# Shaping a helical minibinder against a ferritin-like domain

Our target is a ferritin-like domain-containing protein from Pseudomonadota: MLSHQPLAVALAILHIEWMIQAHYTESVRDNQNLDPQFKSLLKHHWMEEAQHARLDTLMVEALAEGLSPREIAETVDEYFQIGEMLDQGLAKQVKYGADSFTKATERNLSEWEHKQFMAVQHQANRWTYLGSGMTHPNFLATIDQLASEQRERIEEVAPAFC

Our starting binder has 69 residues: SKKEEEIKEALKIIIAVLILYQEAIEDDIDEVRKSDEDEETKKEVIDSFRIFDKDMSELRKILQEIIEQ

Predicted starting complex, target first:
Amino acid sequence: MLSHQPLAVALAILHIEWMIQAHYTESVRDNQNLDPQFKSLLKHHWMEEAQHARLDTLMVEALAEGLSPREIAETVDEYFQIGEMLDQGLAKQVKYGADSFTKATERNLSEWEHKQFMAVQHQANRWTYLGSGMTHPNFLATIDQLASEQRERIEEVAPAFC
Amino acid sequence: SKKEEEIKEALKIIIAVLILYQEAIEDDIDEVRKSDEDEETKKEVIDSFRIFDKDMSELRKILQEIIEQ
């Protein structure tokens, strides 16, 4: 069964782009310590980057045109598979960090402490790379336009990554 | 498998997008450095962009390792 890979990839890219825009909003636009004149200078640049997310939204809509509800659901399955592969990489990265800490401390960690370290770090990485994009209002609005059932499905999955 | 290979191709596209965003961040940092803001303001802004850039670099590393498995 060949996939809806172009649309699933477009969703993954859109997820990443809105994740990036949320970081800009938190770090720069809403930072009250920054000089307003300086914010105005950077606003122009960041508006150009926001155009990419808007264009990708239009691309998602174009790629989804004519797809049945079943085909949209299959696309979201593939989007989740991309996310799941990323999550496996996040878990592996956390394991390397835990192993390096254990080695440096001559295996001072108990099995329980090792598990706690991995769980905490993995959850933080899940929020950074998965949950923040899956819960972004503009991302969810695009999914809802394609199929409200799929927006609900993503909202049910998202807490695992937040 | 064929499905696994298709997902890996998707990850390569995501890496390309991240590279483009990181280039934009470096341009922003260069603009901050050239500005006439005080050094404390410059440092705070650059530090914020560096954290963002670091998060993207770590994601790219993770994606590259998945692709190479």

The site is mostly helical, and the binder lays two helices across it. Its first helix runs from target Leu2, Ile82 and Met85 toward Glu17 and His45, while its second passes target Ile20, Tyr129 and Gly89.

Every structure and outcome here comes from computation, and nothing has been measured. We mutate only the binder, comparing each candidate with the baseline, the best design so far.

## 1. Glu65→Phe

Against the target, the Glu65→Phe variant is predicted to perform far better than the starting design. Glutamate only grazes target Gln93, whereas phenylalanine rests against target Lys92 and Tyr96. A ring probably suits the lysine's hydrocarbon stem and the aromatic neighbor. This becomes our baseline.

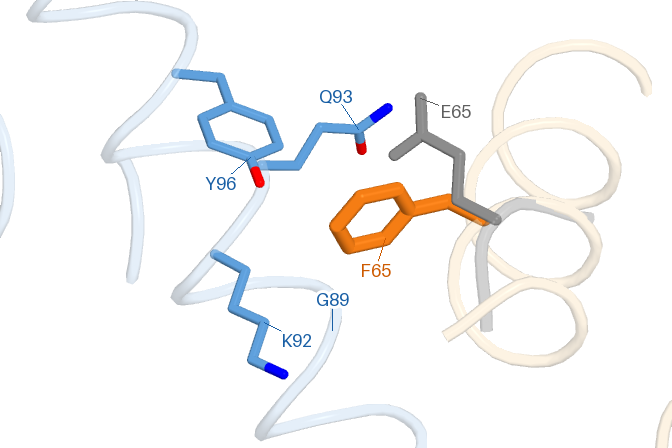
Glu65→Phe beside target Lys92, Gln93 and Tyr96, with the old side chain gray, the new one orange and target residues blue. In every panel, a dashed line is a polar contact in that particular model; a bond that most other predictions lack is treated as absent in the text.

## 2. Phe49→Leu

Bearing Phe49→Leu, the binder is expected to bind less strongly. Phenylalanine has no consistent target partner in this baseline, and leucine merely brushes target Leu42. The cost may be indirect, since binder Tyr21 loses a hydrogen bond to target Asp56. We keep phenylalanine.

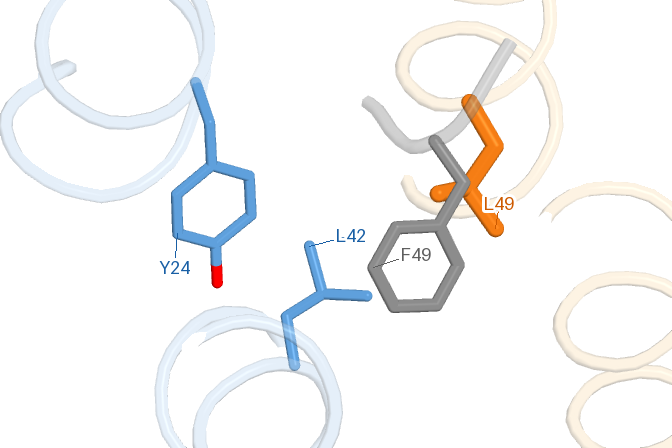
Phe49→Leu with target Tyr24 and Leu42.

## 3. Glu4→Met, Ile25→Tyr, Val45→Trp, Phe65→Tyr

If we make these four mutations, predicted binding weakens greatly. Trp45 adds contact with target Leu41 and Tyr65 hydrogen-bonds to target Tyr96, while positions 4 and 25 change little. But the binder shifts, pulling its Ile7 off target Gln81 and Ile82. We cannot single out a cause, and keep none.

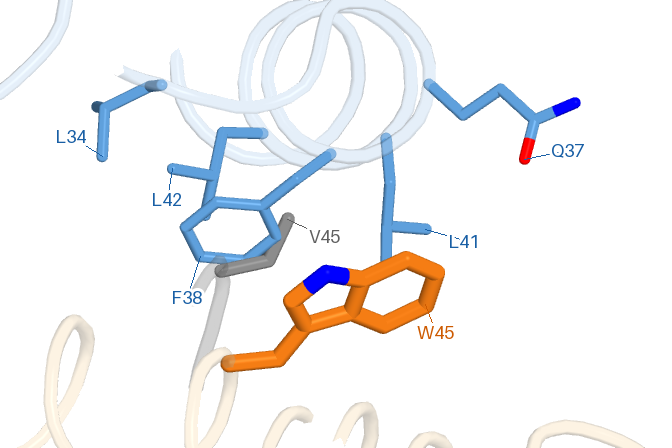
Val45→Trp with target Phe38, Leu41 and Leu42.

## 4. Ile7→Leu, Tyr21→Lys, Asp36→Asn, Val45→Tyr

This variant is computed to outperform the baseline. Leu7 retains target Gln81, Ile82 and Met85 and also reaches Leu2. Lys21 replaces tyrosine's hydrogen bonds with salt bridges to target Glu17 and Asp56. Tyr45 trades target Phe38 for Leu41, and Asn36, in a loop, has no lasting target contact. Better packing and charge pairing are both plausible explanations, and all four mutations carry forward.

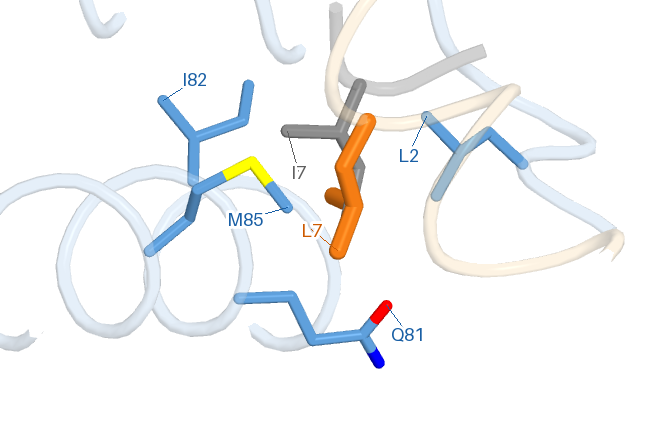
Ile7→Leu with target Leu2, Gln81, Ile82 and Met85.

## 5. Glu58→Asn

With Glu58→Asn, the binder is predicted to bind less strongly. Both side chains only skim target Tyr129, so local contacts explain little. Asparagine is a poorer helix former and may unsettle the second helix. Glutamate stays.

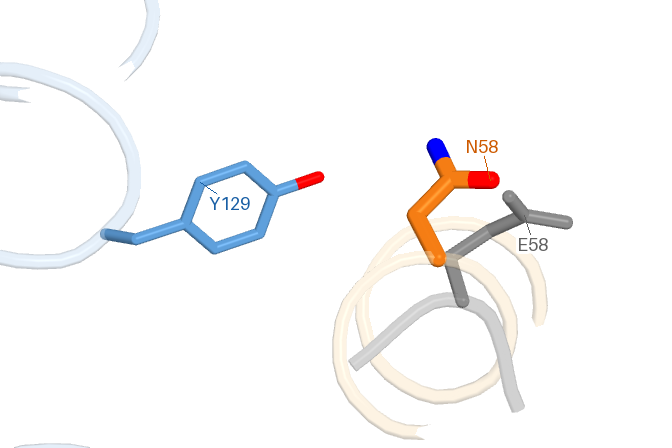
Glu58→Asn beside target Tyr129.

## 6. Asp28→Arg

Make the Asp28→Arg mutation, and modelled binding strengthens. Aspartate puts a negative charge near target Glu48; arginine lies against that glutamate and forms a salt bridge. Turning repulsion into attraction is the likely reason, and Arg28 joins the baseline.

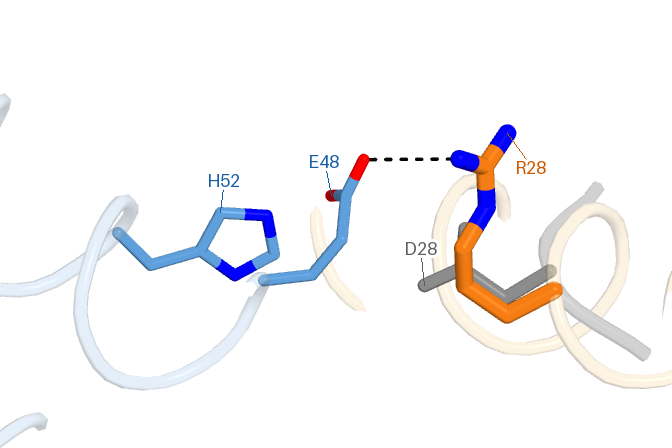
Asp28→Arg with target Glu48 and His52.

## 7. Glu9→Ala

The Glu9→Ala variant is predicted to perform on par with the baseline. Neither residue does more than graze target Gln5, suggesting that this side chain contributes little. We leave the baseline alone.

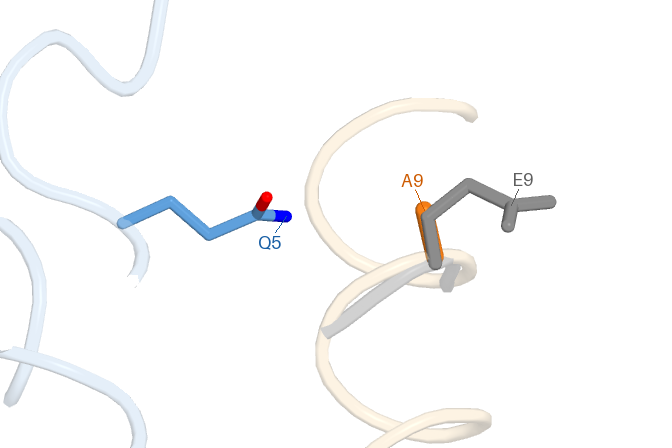
Glu9→Ala beside target Gln5.

## 8. Lys21→Ser

Bearing Lys21→Ser, the binder is expected to bind less strongly. Short, neutral serine gives up the salt bridges to target Glu17 and Asp56 and just brushes His52. This lone mutation suggests that lysine's reach and charge matter, and we retain it.

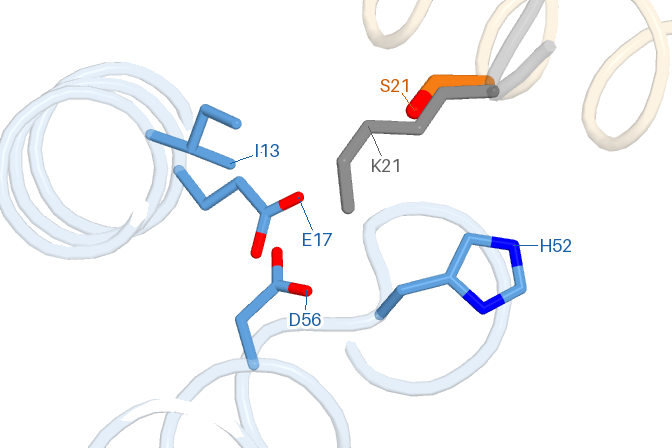
Lys21→Ser with target Glu17, His52 and Asp56.

## 9. Leu7→His, Glu44→Lys, Tyr45→Arg, Leu59→Phe

If we introduce this set, predicted binding falls sharply. Arg45 pairs with target Asp35, Phe59 adds target Met19 and Leu86, and Lys44 finds no stable partner. However, His7 loses target Leu2, and as the binder moves, its Lys21 parts from target Asp56. The new contacts apparently cannot compensate, and the baseline stands.

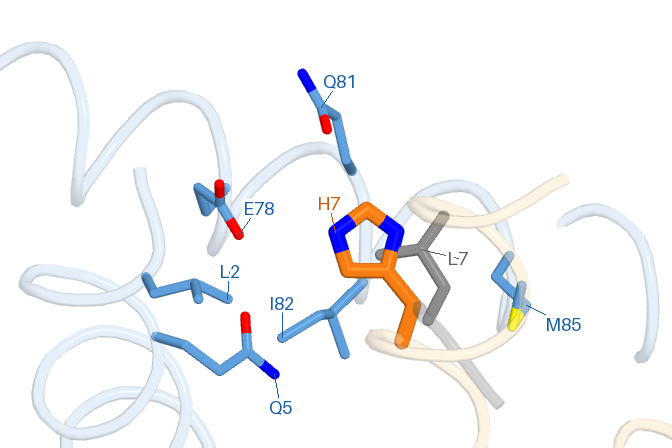
Leu7→His with target Leu2, Gln81, Ile82 and Met85.

## 10. Glu6→Ile, Leu7→Val, Arg28→Leu, Phe52→Val

Against the target, this variant is computed to perform far worse than the baseline. Ile6 cannot keep glutamate's hydrogen bond to the backbone of target Leu2, and Val7 loses target Leu2 and Gln81. Leu28 exchanges its salt bridge for packing on target His45 and Trp46. Val52 gives up phenylalanine's packing against target Ile20, Tyr24 and Glu49, and the binder repositions. Any of these could contribute, and we discard them all.

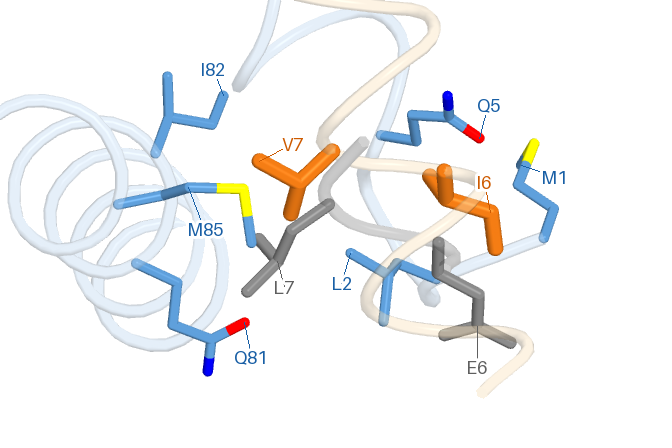
Leu7→Val and Glu6→Ile with target Met1, Leu2, Gln81, Ile82 and Met85.

## 11. Ala10→Gly, Leu11→Phe, Glu44→Gln, Phe52→Tyr

Carrying these mutations, the binder is predicted to bind far less strongly. Phe11 extends to target Ile82 and Leu86, Gln44 meets target Phe38, and Tyr52 hydrogen-bonds to target Gln21. Yet Gly10 loses target Ile82, and binder Lys21 loses target Asp56. Glycine may also loosen the helix, though this group cannot isolate that effect. None is kept.

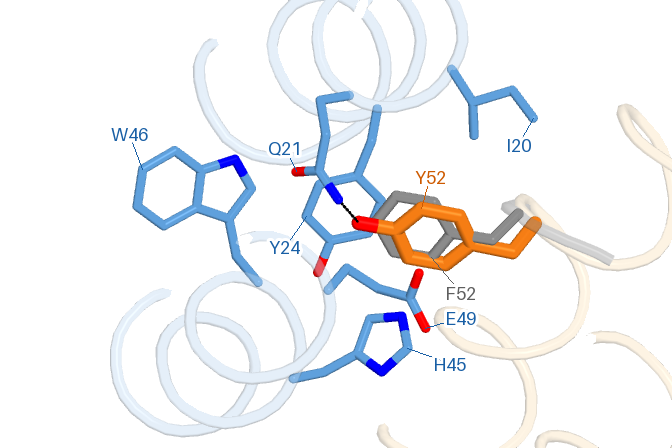
Phe52→Tyr with target Ile20, Gln21, Tyr24, His45 and Glu49.

## 12. Lys3→Leu, Glu4→Met, Phe65→Met, Gln69→Trp

Apply these four, and expected binding weakens greatly. Leu3 loses a hydrogen bond to target Gln81, while Met4 settles against target Met85. Met65 keeps target Gly89 but leaves Lys92, Gln93 and Tyr96. Trp69 swaps a hydrogen bond to target Lys92 for broader packing. Losing the ring at 65 is a plausible contributor, and we stay with the baseline.

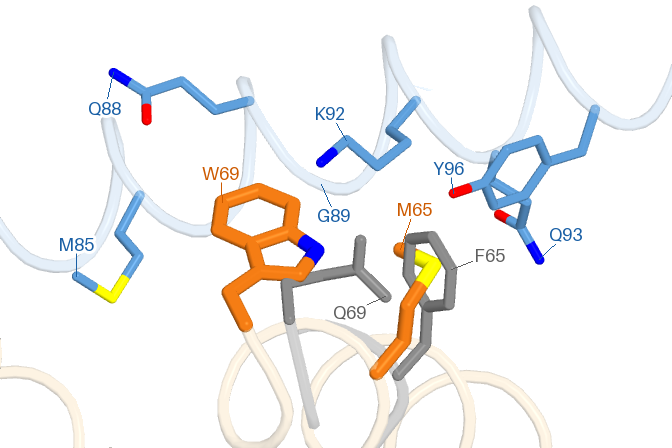
Phe65→Met and Gln69→Trp with target Gln88, Gly89, Lys92, Gln93 and Tyr96.

## 13. Glu58→Asn

On the baseline that now includes Arg28, the Glu58→Asn variant is predicted to perform far worse. Contact with target Tyr129 is again marginal for both residues, and binder Phe52 slips off target Glu49. The contacts hardly account for so large a drop, although helix destabilization would fit both tests. Glutamate remains.

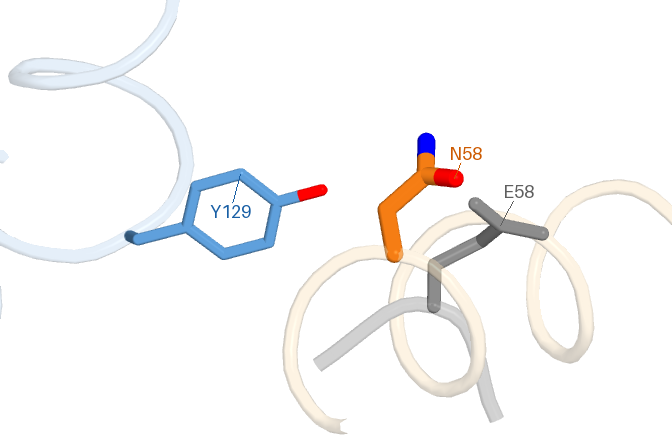
Glu58→Asn next to target Tyr129.

## 14. Lys3→Arg

With Lys3→Arg, the binder's predicted strength is essentially unchanged. Both long, basic side chains lie against target Leu2 and hydrogen-bond to target Gln81, so they seem interchangeable. We continue with lysine.

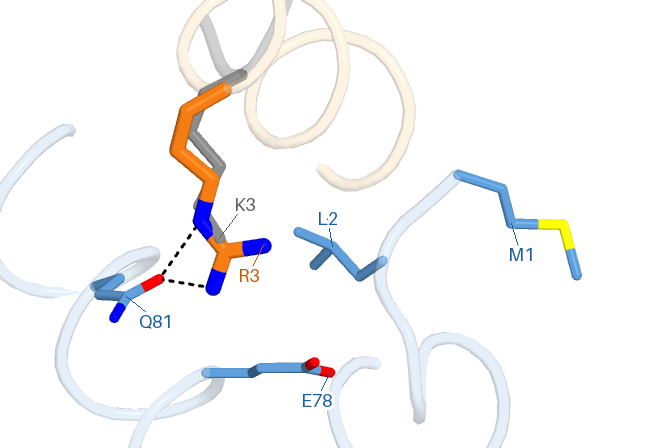
Lys3→Arg with target Leu2, Glu78 and Gln81.

## 15. Phe65→Lys

If we mutate Phe65→Lys, the binder is expected to bind far less strongly. Lysine hydrogen-bonds to target Gln93 and still touches Tyr96, but abandons Gly89 and Lys92. The binder shifts, and its Ser48 and Ile51 leave target Tyr24. A flexible, charged chain seems a poor substitute for a flat ring, especially near the target's own lysine. Phenylalanine stays.

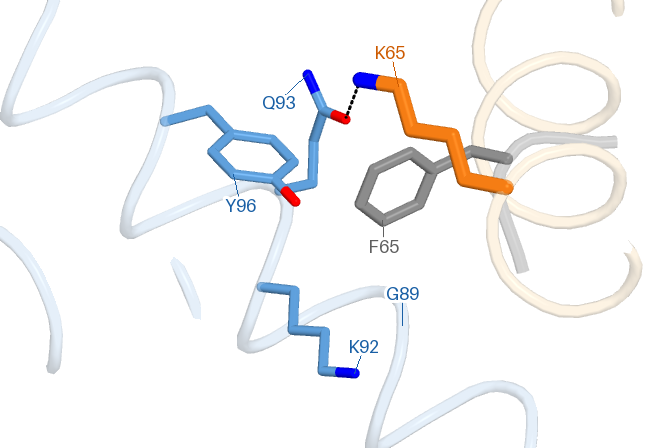
Phe65→Lys with target Gly89, Lys92, Gln93 and Tyr96.

## 16. Leu7→Met, Ile13→Tyr, Leu59→Ile, Phe65→Asn

This variant is computed to fall far below the baseline. Tyr13 adds target Gln5 and Ile59 adds target Met19, but Met7 loses target Leu2, and Asn65 holds no consistent contact. Vacating the patch around target Tyr96 fits the earlier results, though the other mutations may share responsibility. We adopt none.

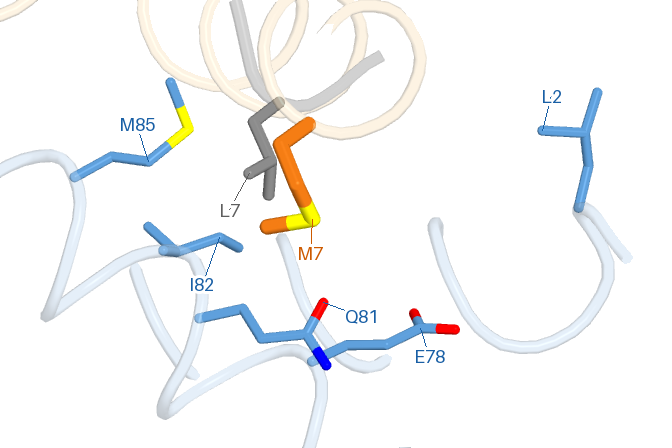
Leu7→Met with target Leu2, Gln81, Ile82 and Met85.

## 17. Leu11→Arg

Bearing Leu11→Arg, the binder is predicted to bind much less strongly. Arginine still touches target Met85, but binder Leu7 and Lys8 both lose that methionine, and Leu7 also leaves target Ile82. A bulky charged group probably disrupts this hydrophobic cluster, so we keep leucine.

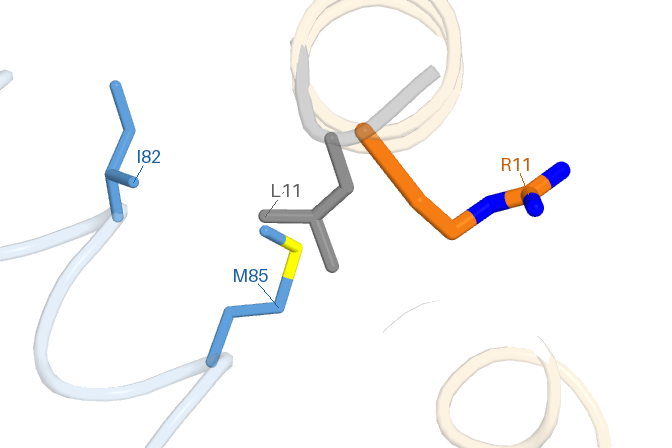
Leu11→Arg with target Ile82 and Met85.

## 18. Lys3→Leu, Phe52→Met, Met56→Leu, Ile62→Gln

Make these mutations together, and modelled binding weakens. Met52, Leu56 and Gln62 retain their predecessors' partners, with Met52 adding target His45. Leu3 loses the hydrogen bond to target Gln81, while binder Ile51 and Asp55 lose packing on target Tyr24 and His23, respectively. Gln62 also puts a polar group against target Leu90. We cannot separate these effects, and the baseline holds.

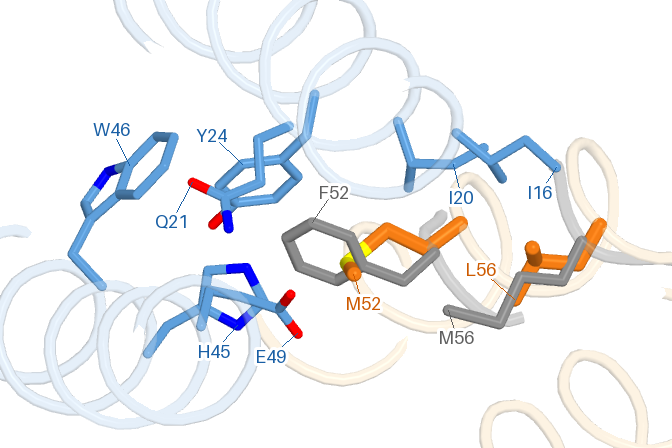
Phe52→Met and Met56→Leu with target Ile20, Tyr24, His45 and Glu49.

## What this target wants

Our best design is candidate 6: SKKEEELKEALKIIIAVLILKQEAIEDRIDEVRKSNEDEETKKEYIDSFRIFDKDMSELRKILQFIIEQ

It carries Ile7→Leu, Tyr21→Lys, Asp28→Arg, Asp36→Asn, Val45→Tyr and Glu65→Phe. It is predicted to bind far better than the starting design, with a confidently modelled interface.

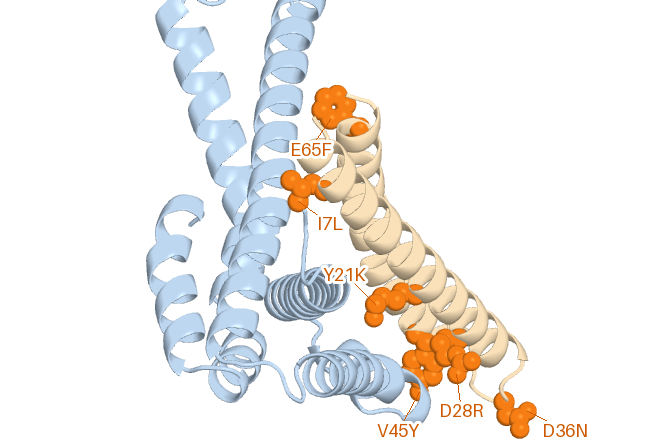
The final complex, with the target pale blue, the binder pale orange and side chains that differ from the start shown as orange spheres.

The predictions favor hydrophobic packing at both ends of the binder and positive charge along its first helix. Single mutations give the clearest evidence: phenylalanine at 65 against target Lys92 and Tyr96, leucine at 11 against target Met85, lysine at 21 between target Glu17 and Asp56, and arginine at 28 beside target Glu48.

Grouped mutations more tentatively support leucine at 7, spanning target Leu2, Ile82 and Met85, and phenylalanine at 52, against target Ile20 and Tyr24. Binder Met56, Leu59 and Ile62 continue that nonpolar surface toward target Tyr129 and Leu90. There is some freedom at 9, which accepts alanine, and at 3, which accepts either lysine or arginine.

The predictions argue against charge at 11 or 65, an acid at 28 and a short, neutral residue at 21. They also disfavor leucine at 49 and asparagine at 58, where direct contacts give little warning. Above all, they favor preserving the hydrophobic clusters and salt bridges together, since new contacts repeatedly fail to make up for disturbing them.